The starting design is a 122-residue nanobody (VHH) for which the model finds no reliable placement on its target, the 5'-methylthioadenosine/S-adenosylhomocysteine nucleosidase (mtnN) of Buchnera aphidicola subsp. Baizongia pistaciae. Every structure and outcome here is a computed prediction, with nothing measured at the bench.

Target sequence: MKKEIKKNYRIGIIAALQQEVQILFNKLKNYKINKISNITFYIGNIHNIHVVLAKSGVGKVFSGITCALLLQKYKVKFIINIGSAGSLNKNLKPGSIIIPTNVCYHDVNLTAFGYSIGQIKNCPKTFLSNTLMLKLTEKYLFENKIKYQKKLMISGDIFIDTCEKKSLLKKRFPKAIAVDMEAAAIAHVCYQFNIPILIIKSISDSSDINAADNFKYFINLASKNSSLVTINVLQTLFKNTKNILFDNNNRC

Starting nanobody: EVQLLESGGGEVQPGGSLRLSCAASGFTFSSYWISWYRQAPGKQREWVSTITSGGSTNYAESVKGRFTISRDNAKNTLYLQMSSLRAEDTAVYYCATHYDLYSGSYEEFDYWGQGTLVTVKP

Modelled complex:
């Protein structure tokens, strides 16, 4: 019975770049490849869990379109966003693990209309990650003595590569520990469709003058780390899944 | 219990050379990617060089061709051979580890050593 329920659920996994999806793709069994426009979908199984893996491309629009297709065309019931992020916190080095509790945009400003910085009209201040999946992920990380942080992450269509940009973001979002270009858009789509999301990122750079060089050198390390955590979360989910995990309405 | 101890800093003339060491203890050194970073007075800490668990090396453009990173896994020690030193290389130099979960580095630590000062006289 639990095995049949797990068999009927699909998990969508999104990352922007090939390096960020490659390790999970190598783990897919009995897979098919489907392309829609410039977006590639890999449909198969990891640890007997039905998975649709998507390489979205960089930024809010690409990741938003990819997420909507996962939800509507492939009928996935849970989204995992993986990949790399820039650090906003000196305690986070390349390779560090982040499982954000919540995300928001850093390039949205509707404060002239009474909203908080980063808040979209008719949306919560931040989009929440699924609480039960966060706890399962934390259990795995704790049992394996893997250090991680869980705080706010922010997203926007800007690669943060100067001290000025970094300082401005830290002033506007003092709770944010990391920045990427996809997570808030994906979480936003999940919010609109009442679909739970988990975000697993690894640091590739420090969002400073050296960010582009660090990204080039550390993207493979960040991709390996985020992928390994994701593979083990899927395995933990398979062992410990209860029906309520996929029906959780943990909206912000 | 986990320790990273930098040494080998000092004063040098422009064009001179120094060899920095980072002694590691309390973890399986050979399983980690390890980097050198530096911080000049009044500036942000910046990445200098990385050596992977497999021995592959990468360098910041500002030091490429002048600095050589290496490791001795038998001695649990990371090295930075610096040559053709310039005034802009003046900084406190730190070693730091990176998670590599595929290499079994489950005891990842967010450690910075206390650093070793390199001063290139003007």
């Amino acid at each position: 019975m639990k095995k049949e329920i797990k068999k009927n659920y699909r998990i969508g996994i999104i990352a922007a770049l090939q390096q960020e999806v490659q390790i999970l793709f190598n783990k897919l069994k009995n897979y098919k490849i489907n392309k829609i426009s410039n977006i590639t979908f890999y449909i198969g199984n990891i640890h007997n869990i039905h998975v649709v893996l998507a390489k979205s491309g960089v930024g809010k629009v690409f990741s938003g379109i990819t997420c909507a297709l996962l939800l509507q065309k492939y009928k996935v019931k849970f989204i995992i966003n993986i990949g790399s992020a820039g650090s906003l916190n000196k305690n986070l080095k390349p390779g560090s693990i982040i499982i954000p509790t919540n995300v928001c945009y850093h390039d949205v400003n509707l404060t002239a209309f009474g909203y908080s910085i980063g808040q979209i009209k008719n949306c919560p201040k931040t989009f929440l990650s699924n609480t039960l999946m966060l706890k399962l992920t934390e259990k795995y990380l704790f049992e394996n003595k893997i250090k991680y942080q869980k705080k706010l992450m922010i997203s926007g269509d800007i690669f943060i590569d100067t001290c000025e940009k970094k300082s401005l973001l830290k002033k506007r979002f003092p709770k944010a520990i990391a920045v990427d270009m996809e997570a808030a858009a994906i979480a936003h789509v999940c919010y609109q469709f009442n679909i739970p999301i988990l975000i697993i990122k690894s640091i590739s750079d420090s969002s400073d003058i050296n960010a582009a060089d660090n990204f080039k050198y550390f993207i493979n390390l960040a991709s390996k780390n985020s992928s390994l955590v994701t593979i083990n979360v899927l395995q933990t989910l398979f062992k410990n899944t209860k029906n309520i995990l996929f029906d959780n309405n943990n909206r912000c | 219990e986990v320790q990273l101890l930098e040494s080998g800093g000092g004063e040098v003339q422009p064009g001179g050379s120094l060899r920095l060491s980072c002694a590691a203890s309390g973890f399986t050194f050979s399983s980690y990617w390890i980097s050198w970073y530096r911080q000049a007075p009044g500036k942000q800490r910046e990445w200098v060089s990385t050596i992977t668990s497999g021995g592959s090396t990468n360098y910041a453009e500002s030091v490429k061709g002048r600095f050589t990173i290496s490791r001795d896994n038998a001695k649990n020690t990371l090295y930075l051979q610096m040559s053709s030193l310039r005034a802009e290389d003046t900084a406190v130099y730190y070693c730091a580890t990176h998670y590599d979960l595929y290499s079994g580095s489950y005891e990842e630590f967010d450690y910075w050593g206390q650093g070793t000062l390199v001063t290139v006289k003007p």

Residues are numbered sequentially along each chain, without an antibody numbering scheme. Each round alters the reference, the best design so far, and is compared with it.

## Round 1

What does Thr52Tyr + Asp100Thr + Glu107Asp do in the binding loops CDR2 and CDR3?

Prediction: The variant is less likely to bind, by the model. It gains an aromatic ring and sheds negative charge, but still has no dependable pose, so contacts cannot explain the decline.

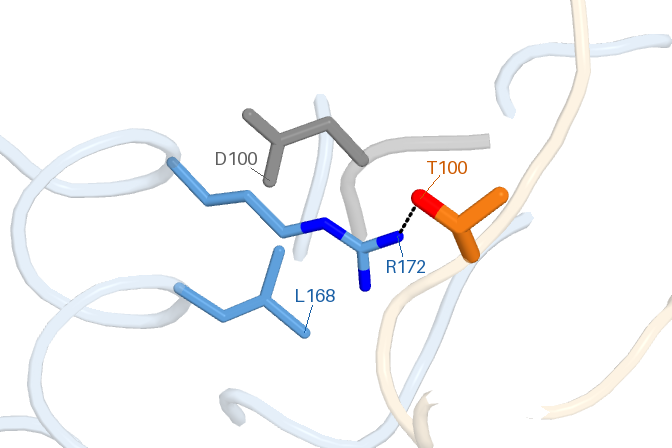
Asp100Thr near target Leu168 and Arg172, with the old binder overlaid on the new pose (old side chain gray, new orange, target residues blue). These views use one predicted model apiece and draw its polar contacts as dashes; the discussion ignores those that don't recur across predictions.

## Round 2

How does CDR3 respond to His98Val + Tyr99Asp + Asp100Tyr + Tyr102Gln + Phe109Glu?

Prediction: Predicted binding is weaker, and the set is dropped. The loop becomes more acidic and less aromatic, while its placement remains too uncertain to interpret.

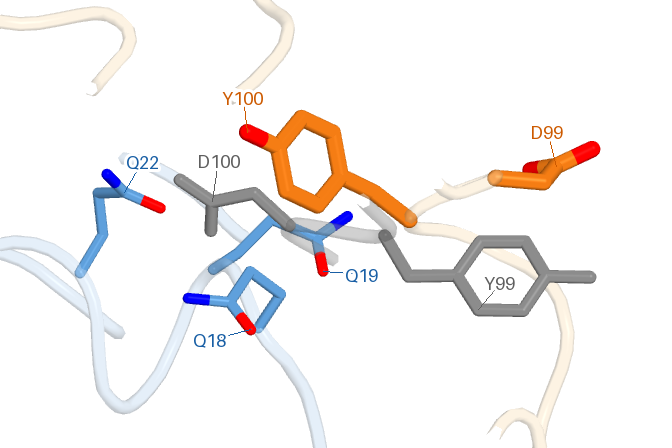
Asp100Tyr and Tyr99Asp near target Gln18, Gln19 and Gln22, with the old binder overlaid on the new pose.

## Round 3

What follows from His98Tyr + Glu107Thr + Glu108Asp, also in CDR3?

Prediction: This design comes out behind, again without a trustworthy pose to show why. The starting nanobody remains the reference.

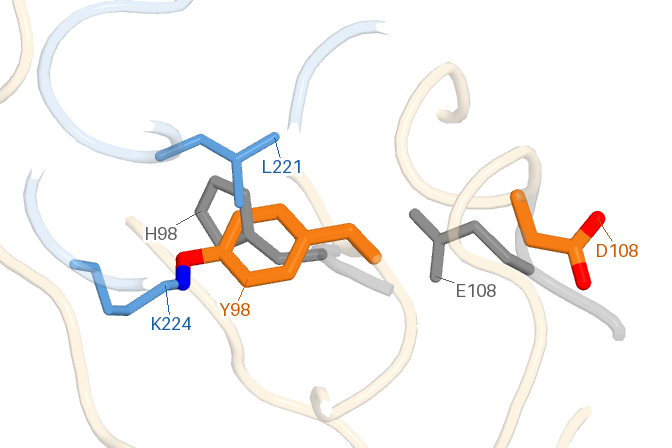
His98Tyr and Glu108Asp near target Leu221 and Lys224, with the old binder overlaid on the new pose.

## Round 4

How does Trp33Tyr + Tyr102Ser + Ser105Glu + Glu107Tyr + Glu108Tyr, spanning CDR1 and CDR3, fare?

Prediction: It is predicted to bind far better and becomes the reference. A defined interface appears, with binder Tyr33 resting against the target's helical Phe218 and Leu221, a hydrophobic surface suited to a ring. In CDR3, the small, polar Ser102 hydrogen-bonds to target Lys224, and Tyr108 lies against target Lys147. Binder Tyr107 only grazes target Lys145, and Glu105 has no lasting partner. Because the substitutions arrive together, none can claim the gain alone.

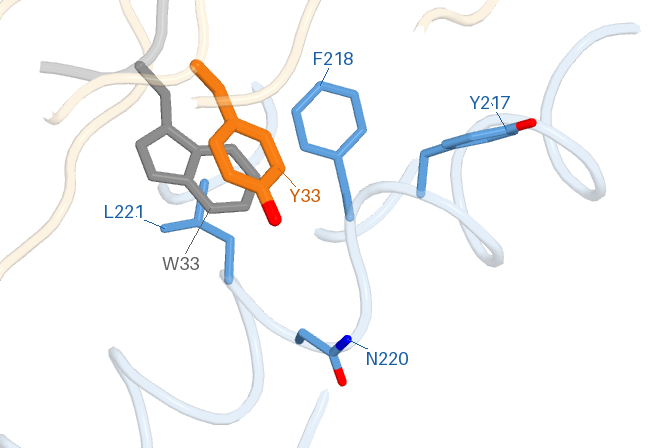
Trp33Tyr beside target Tyr217, Phe218, Asn220 and Leu221.

## Round 5

What is the effect of Ser103Pro + Tyr108Asp in CDR3?

Prediction: Predicted binding is much stronger, and both substitutions carry forward. Binder Asp108 stays against target Lys147 and adds a salt bridge, which uncharged tyrosine cannot form. Position 103 has no persistent target contact before or after, and binder Tyr37 loses touch with target Lys93. Charge pairing is a plausible cause, although proline might also stiffen the loop.

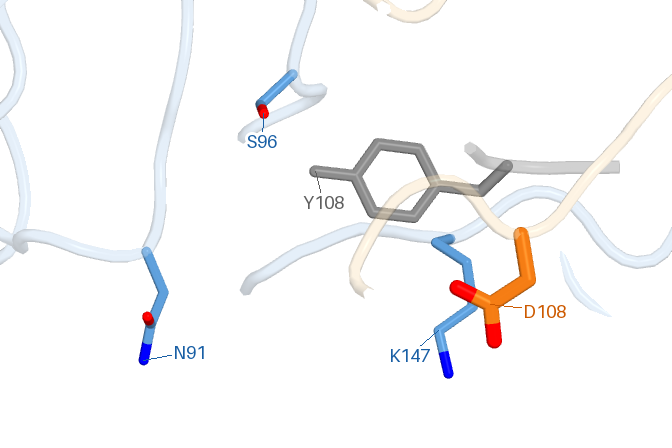
Tyr108Asp with target Asn91, Ser96 and Lys147.

## Round 6

Where does Pro103Ser + Tyr107Thr + Asp108Tyr leave the design?

Prediction: It falls far behind and is discarded. The salt bridge to target Lys147 disappears, and the restored tyrosine merely brushes target Lys145 and Lys147. Binder positions 103 and 107 hold no steady contacts in either design. A new salt bridge from binder Asp110 to target Lys93 apparently cannot compensate.

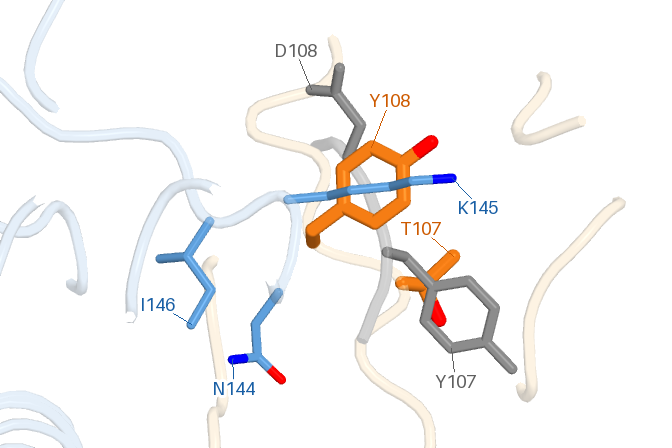
Asp108Tyr and Tyr107Thr near target Asn144, Lys145 and Ile146, with the old binder overlaid on the new pose.

## Round 7

What happens with Ile34Met + Pro103Ser, in CDR1 and CDR3?

Prediction: The pair is predicted to be neutral, so the reference stands. Neither position engages the target, though binder Ala96 loses contact with target Lys93. Unless methionine masks a loss, proline is dispensable, which points to Asp108 as the main contributor in round 5.

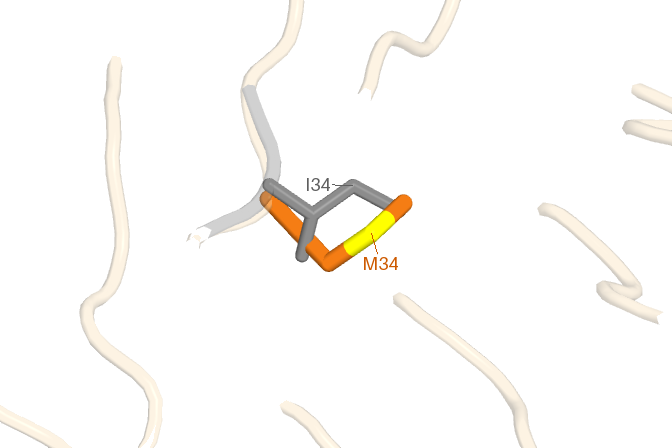
Ile34Met, with no target residue near enough to draw.

## Round 8

And what of Ile34Met + Thr50Val + Pro103Ser?

Prediction: This variant is predicted to bind worse and is not kept. It differs from round 7 only by Thr50Val in CDR2, which trades a hydroxyl for a methyl group. Threonine touches target Tyr217 and Phe218, whereas valine here keeps only Phe218. Target Tyr217 also loses its packing with binder Thr52 and a backbone hydrogen bond with binder Ser56. In this setting, valine seems to loosen the loop's hold on that tyrosine.

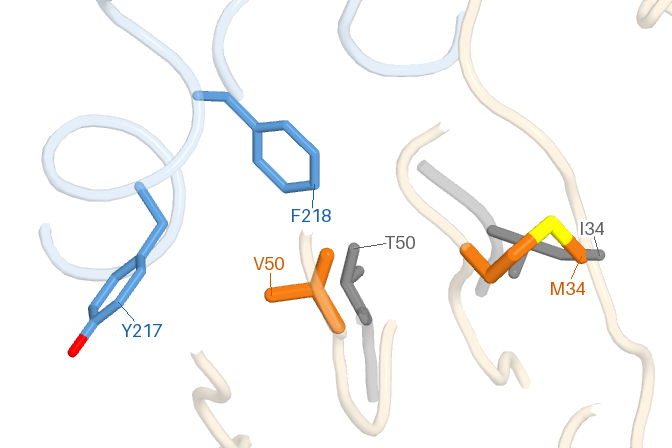
Thr50Val and Ile34Met with target Tyr217 and Phe218.

## Round 9

How does Thr50Val + Thr52Ser + Thr97Ser + Phe109Tyr, across CDR2 and CDR3, compare?

Prediction: It comes out slightly ahead and is the new reference. Binder Val50 now touches both target Tyr217 and Phe218. Binder Ser52 gives up packing against Tyr217 but retains the backbone hydrogen bond, and Ser97 and Tyr109 preserve theirs with target Lys93.

Binder Tyr33, Tyr37 and Tyr99 gain contact with target Tyr217, Lys93 and Ser96, respectively, while Asp108 loses packing with target Lys147 but keeps its salt bridge. Valine's effect thus appears to depend on its surroundings. The smaller Ser52 may help accommodate it, but that pairing is not isolated.

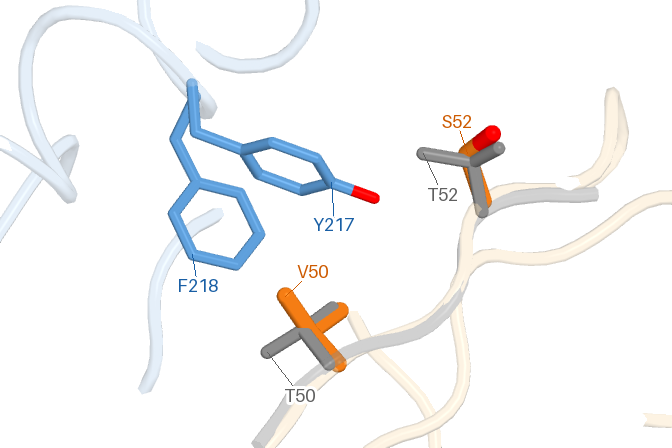
Thr50Val and Thr52Ser beside target Tyr217 and Phe218.

## Round 10

What does Tyr109Glu do by itself in CDR3?

Prediction: It is predicted to be slightly deleterious, so tyrosine stays. Glutamate keeps the backbone hydrogen bond to target Lys93 and adds packing and a hydrogen bond with target Ser96. Elsewhere, binder Tyr99 trades target Ser96 for Ile97, Ile146 and the Lys147 backbone. Binder Lys64 loses its salt bridge to target Asp213, and binder Ser97 its backbone hydrogen bond to target Lys93. These losses may outweigh the local gains.

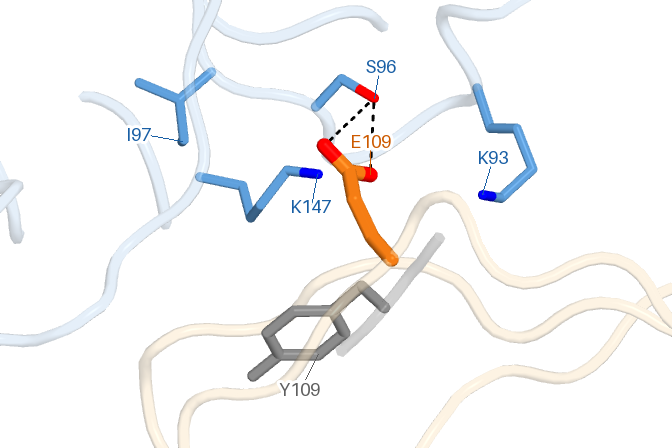
Tyr109Glu among target Lys93, Ser96, Ile97 and Lys147.

## Round 11

What comes of Ile34Met + Pro103Ser + Tyr106Val?

Prediction: Predicted binding is about the same, and the reference holds. In CDR3, Tyr106 lies against target Asn144 and Ile146, while the shorter valine meets target Lys145 instead. Target Lys147 loses binder Tyr99 but gains packing and a hydrogen bond to its backbone from binder Tyr109, possibly an even exchange. Binder positions 34 and 103 remain out of steady contact.

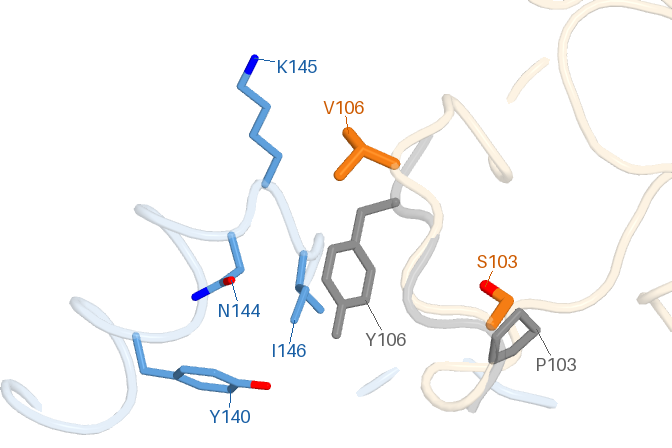
Tyr106Val and Pro103Ser with target Tyr140, Asn144, Lys145 and Ile146.

## Round 12

How does Tyr106Val behave alone?

Prediction: The variant is about as likely to bind, by the model, and is not adopted. Valine again shifts to target Lys145. Binder Tyr99 exchanges target Ser96 and Lys147 for Ile97, Ile146 and Asn225, and binder Trp112 loses target Lys93. The ring at position 106 therefore seems unnecessary.

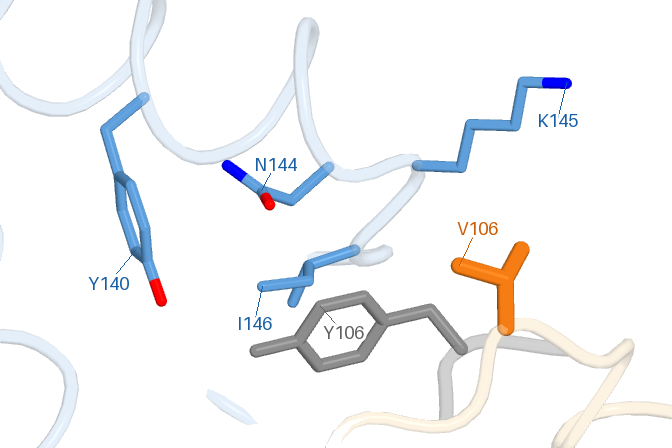
Tyr106Val beside target Tyr140, Asn144, Lys145 and Ile146.

## Round 13

What results from Ser53Thr + Ala96Thr, in CDR2 and CDR3?

Prediction: The design comes out level, leaving the reference in place. Binder position 53 has no regular partner either way. Where binder Ala96 rests against target Lys93, threonine offers a hydrogen bond instead, but binder Tyr37 loses that lysine. Binder Tyr99 moves from target Gly95 and Ser96 to Ile97, Ile146 and Asn225. The exchanges appear to cancel.

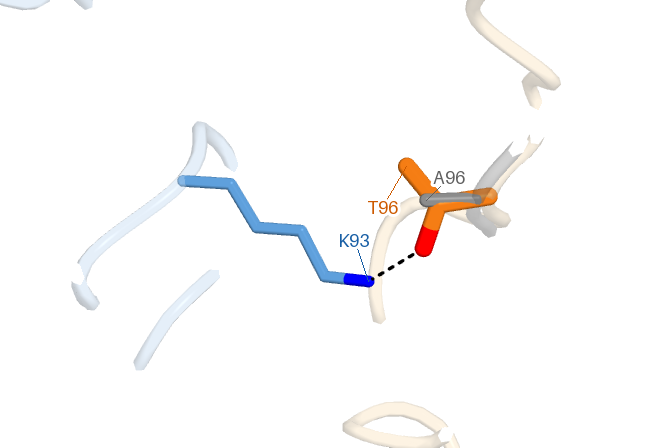
Ala96Thr next to target Lys93.

## Round 14

What does combining Ala96Thr + Tyr106Val give?

Prediction: Predicted binding is essentially unchanged, and neither substitution is kept. Binder Thr96 both touches and hydrogen-bonds to target Lys93, Val106 meets target Lys145, and Ser56 gains a hydrogen bond to target Tyr217. Binder Tyr37 again loses Lys93, and Tyr99 swaps target Gly95 and Ser96 for Ile97 and Ile146. Added hydrogen bonds need not improve a design.

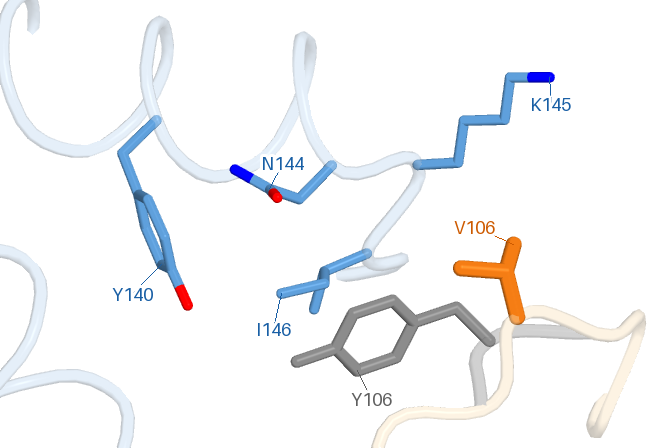
Tyr106Val near target Tyr140, Asn144, Lys145 and Ile146.

## What the predictions favor

The best design is that of round 9, which has a confidently modelled interface and is predicted to bind far better than the start.

Final nanobody: EVQLLESGGGEVQPGGSLRLSCAASGFTFSSYYISWYRQAPGKQREWVSVISSGGSTNYAESVKGRFTISRDNAKNTLYLQMSSLRAEDTAVYYCASHYDLSPGEYYDYDYWGQGTLVTVKP

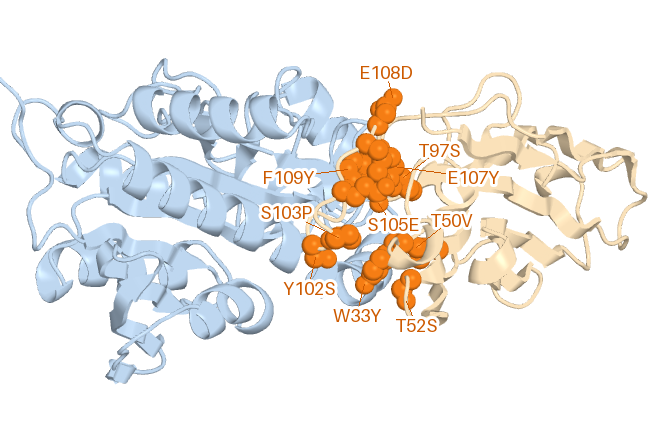
The final complex, with the target pale blue, the binder pale orange and side chains that differ from the start as orange spheres.

The predictions favor aromatic and compact side chains over the target's helical Tyr217, Phe218 and Leu221. Binder Tyr33 and Val50 provide this cover, flanked by backbone hydrogen bonds at Ser52 and Ser56. Binder Leu101 adds hydrophobic contact with target Ile146 and Leu228.

They also favor acidic or polar partners for the target's lysines. Binder Asp108 opposite Lys147 is the best-supported choice. Binder Asp100 and Ser102 meet Lys224, while Asp110 pairs with Lys93, supported by backbone hydrogen bonds at binder positions 97 and 109. The framework participates too, with Tyr37 and Trp112 against target Lys93 and Lys64 paired with target Asp213.

Binder positions 34, 53, 96, 103 and 106 appear to tolerate the alternatives tried. The predictions argue against returning position 108 to tyrosine, against CDR2 combinations that loosen contact with target Tyr217 and, more mildly, against glutamate at position 109.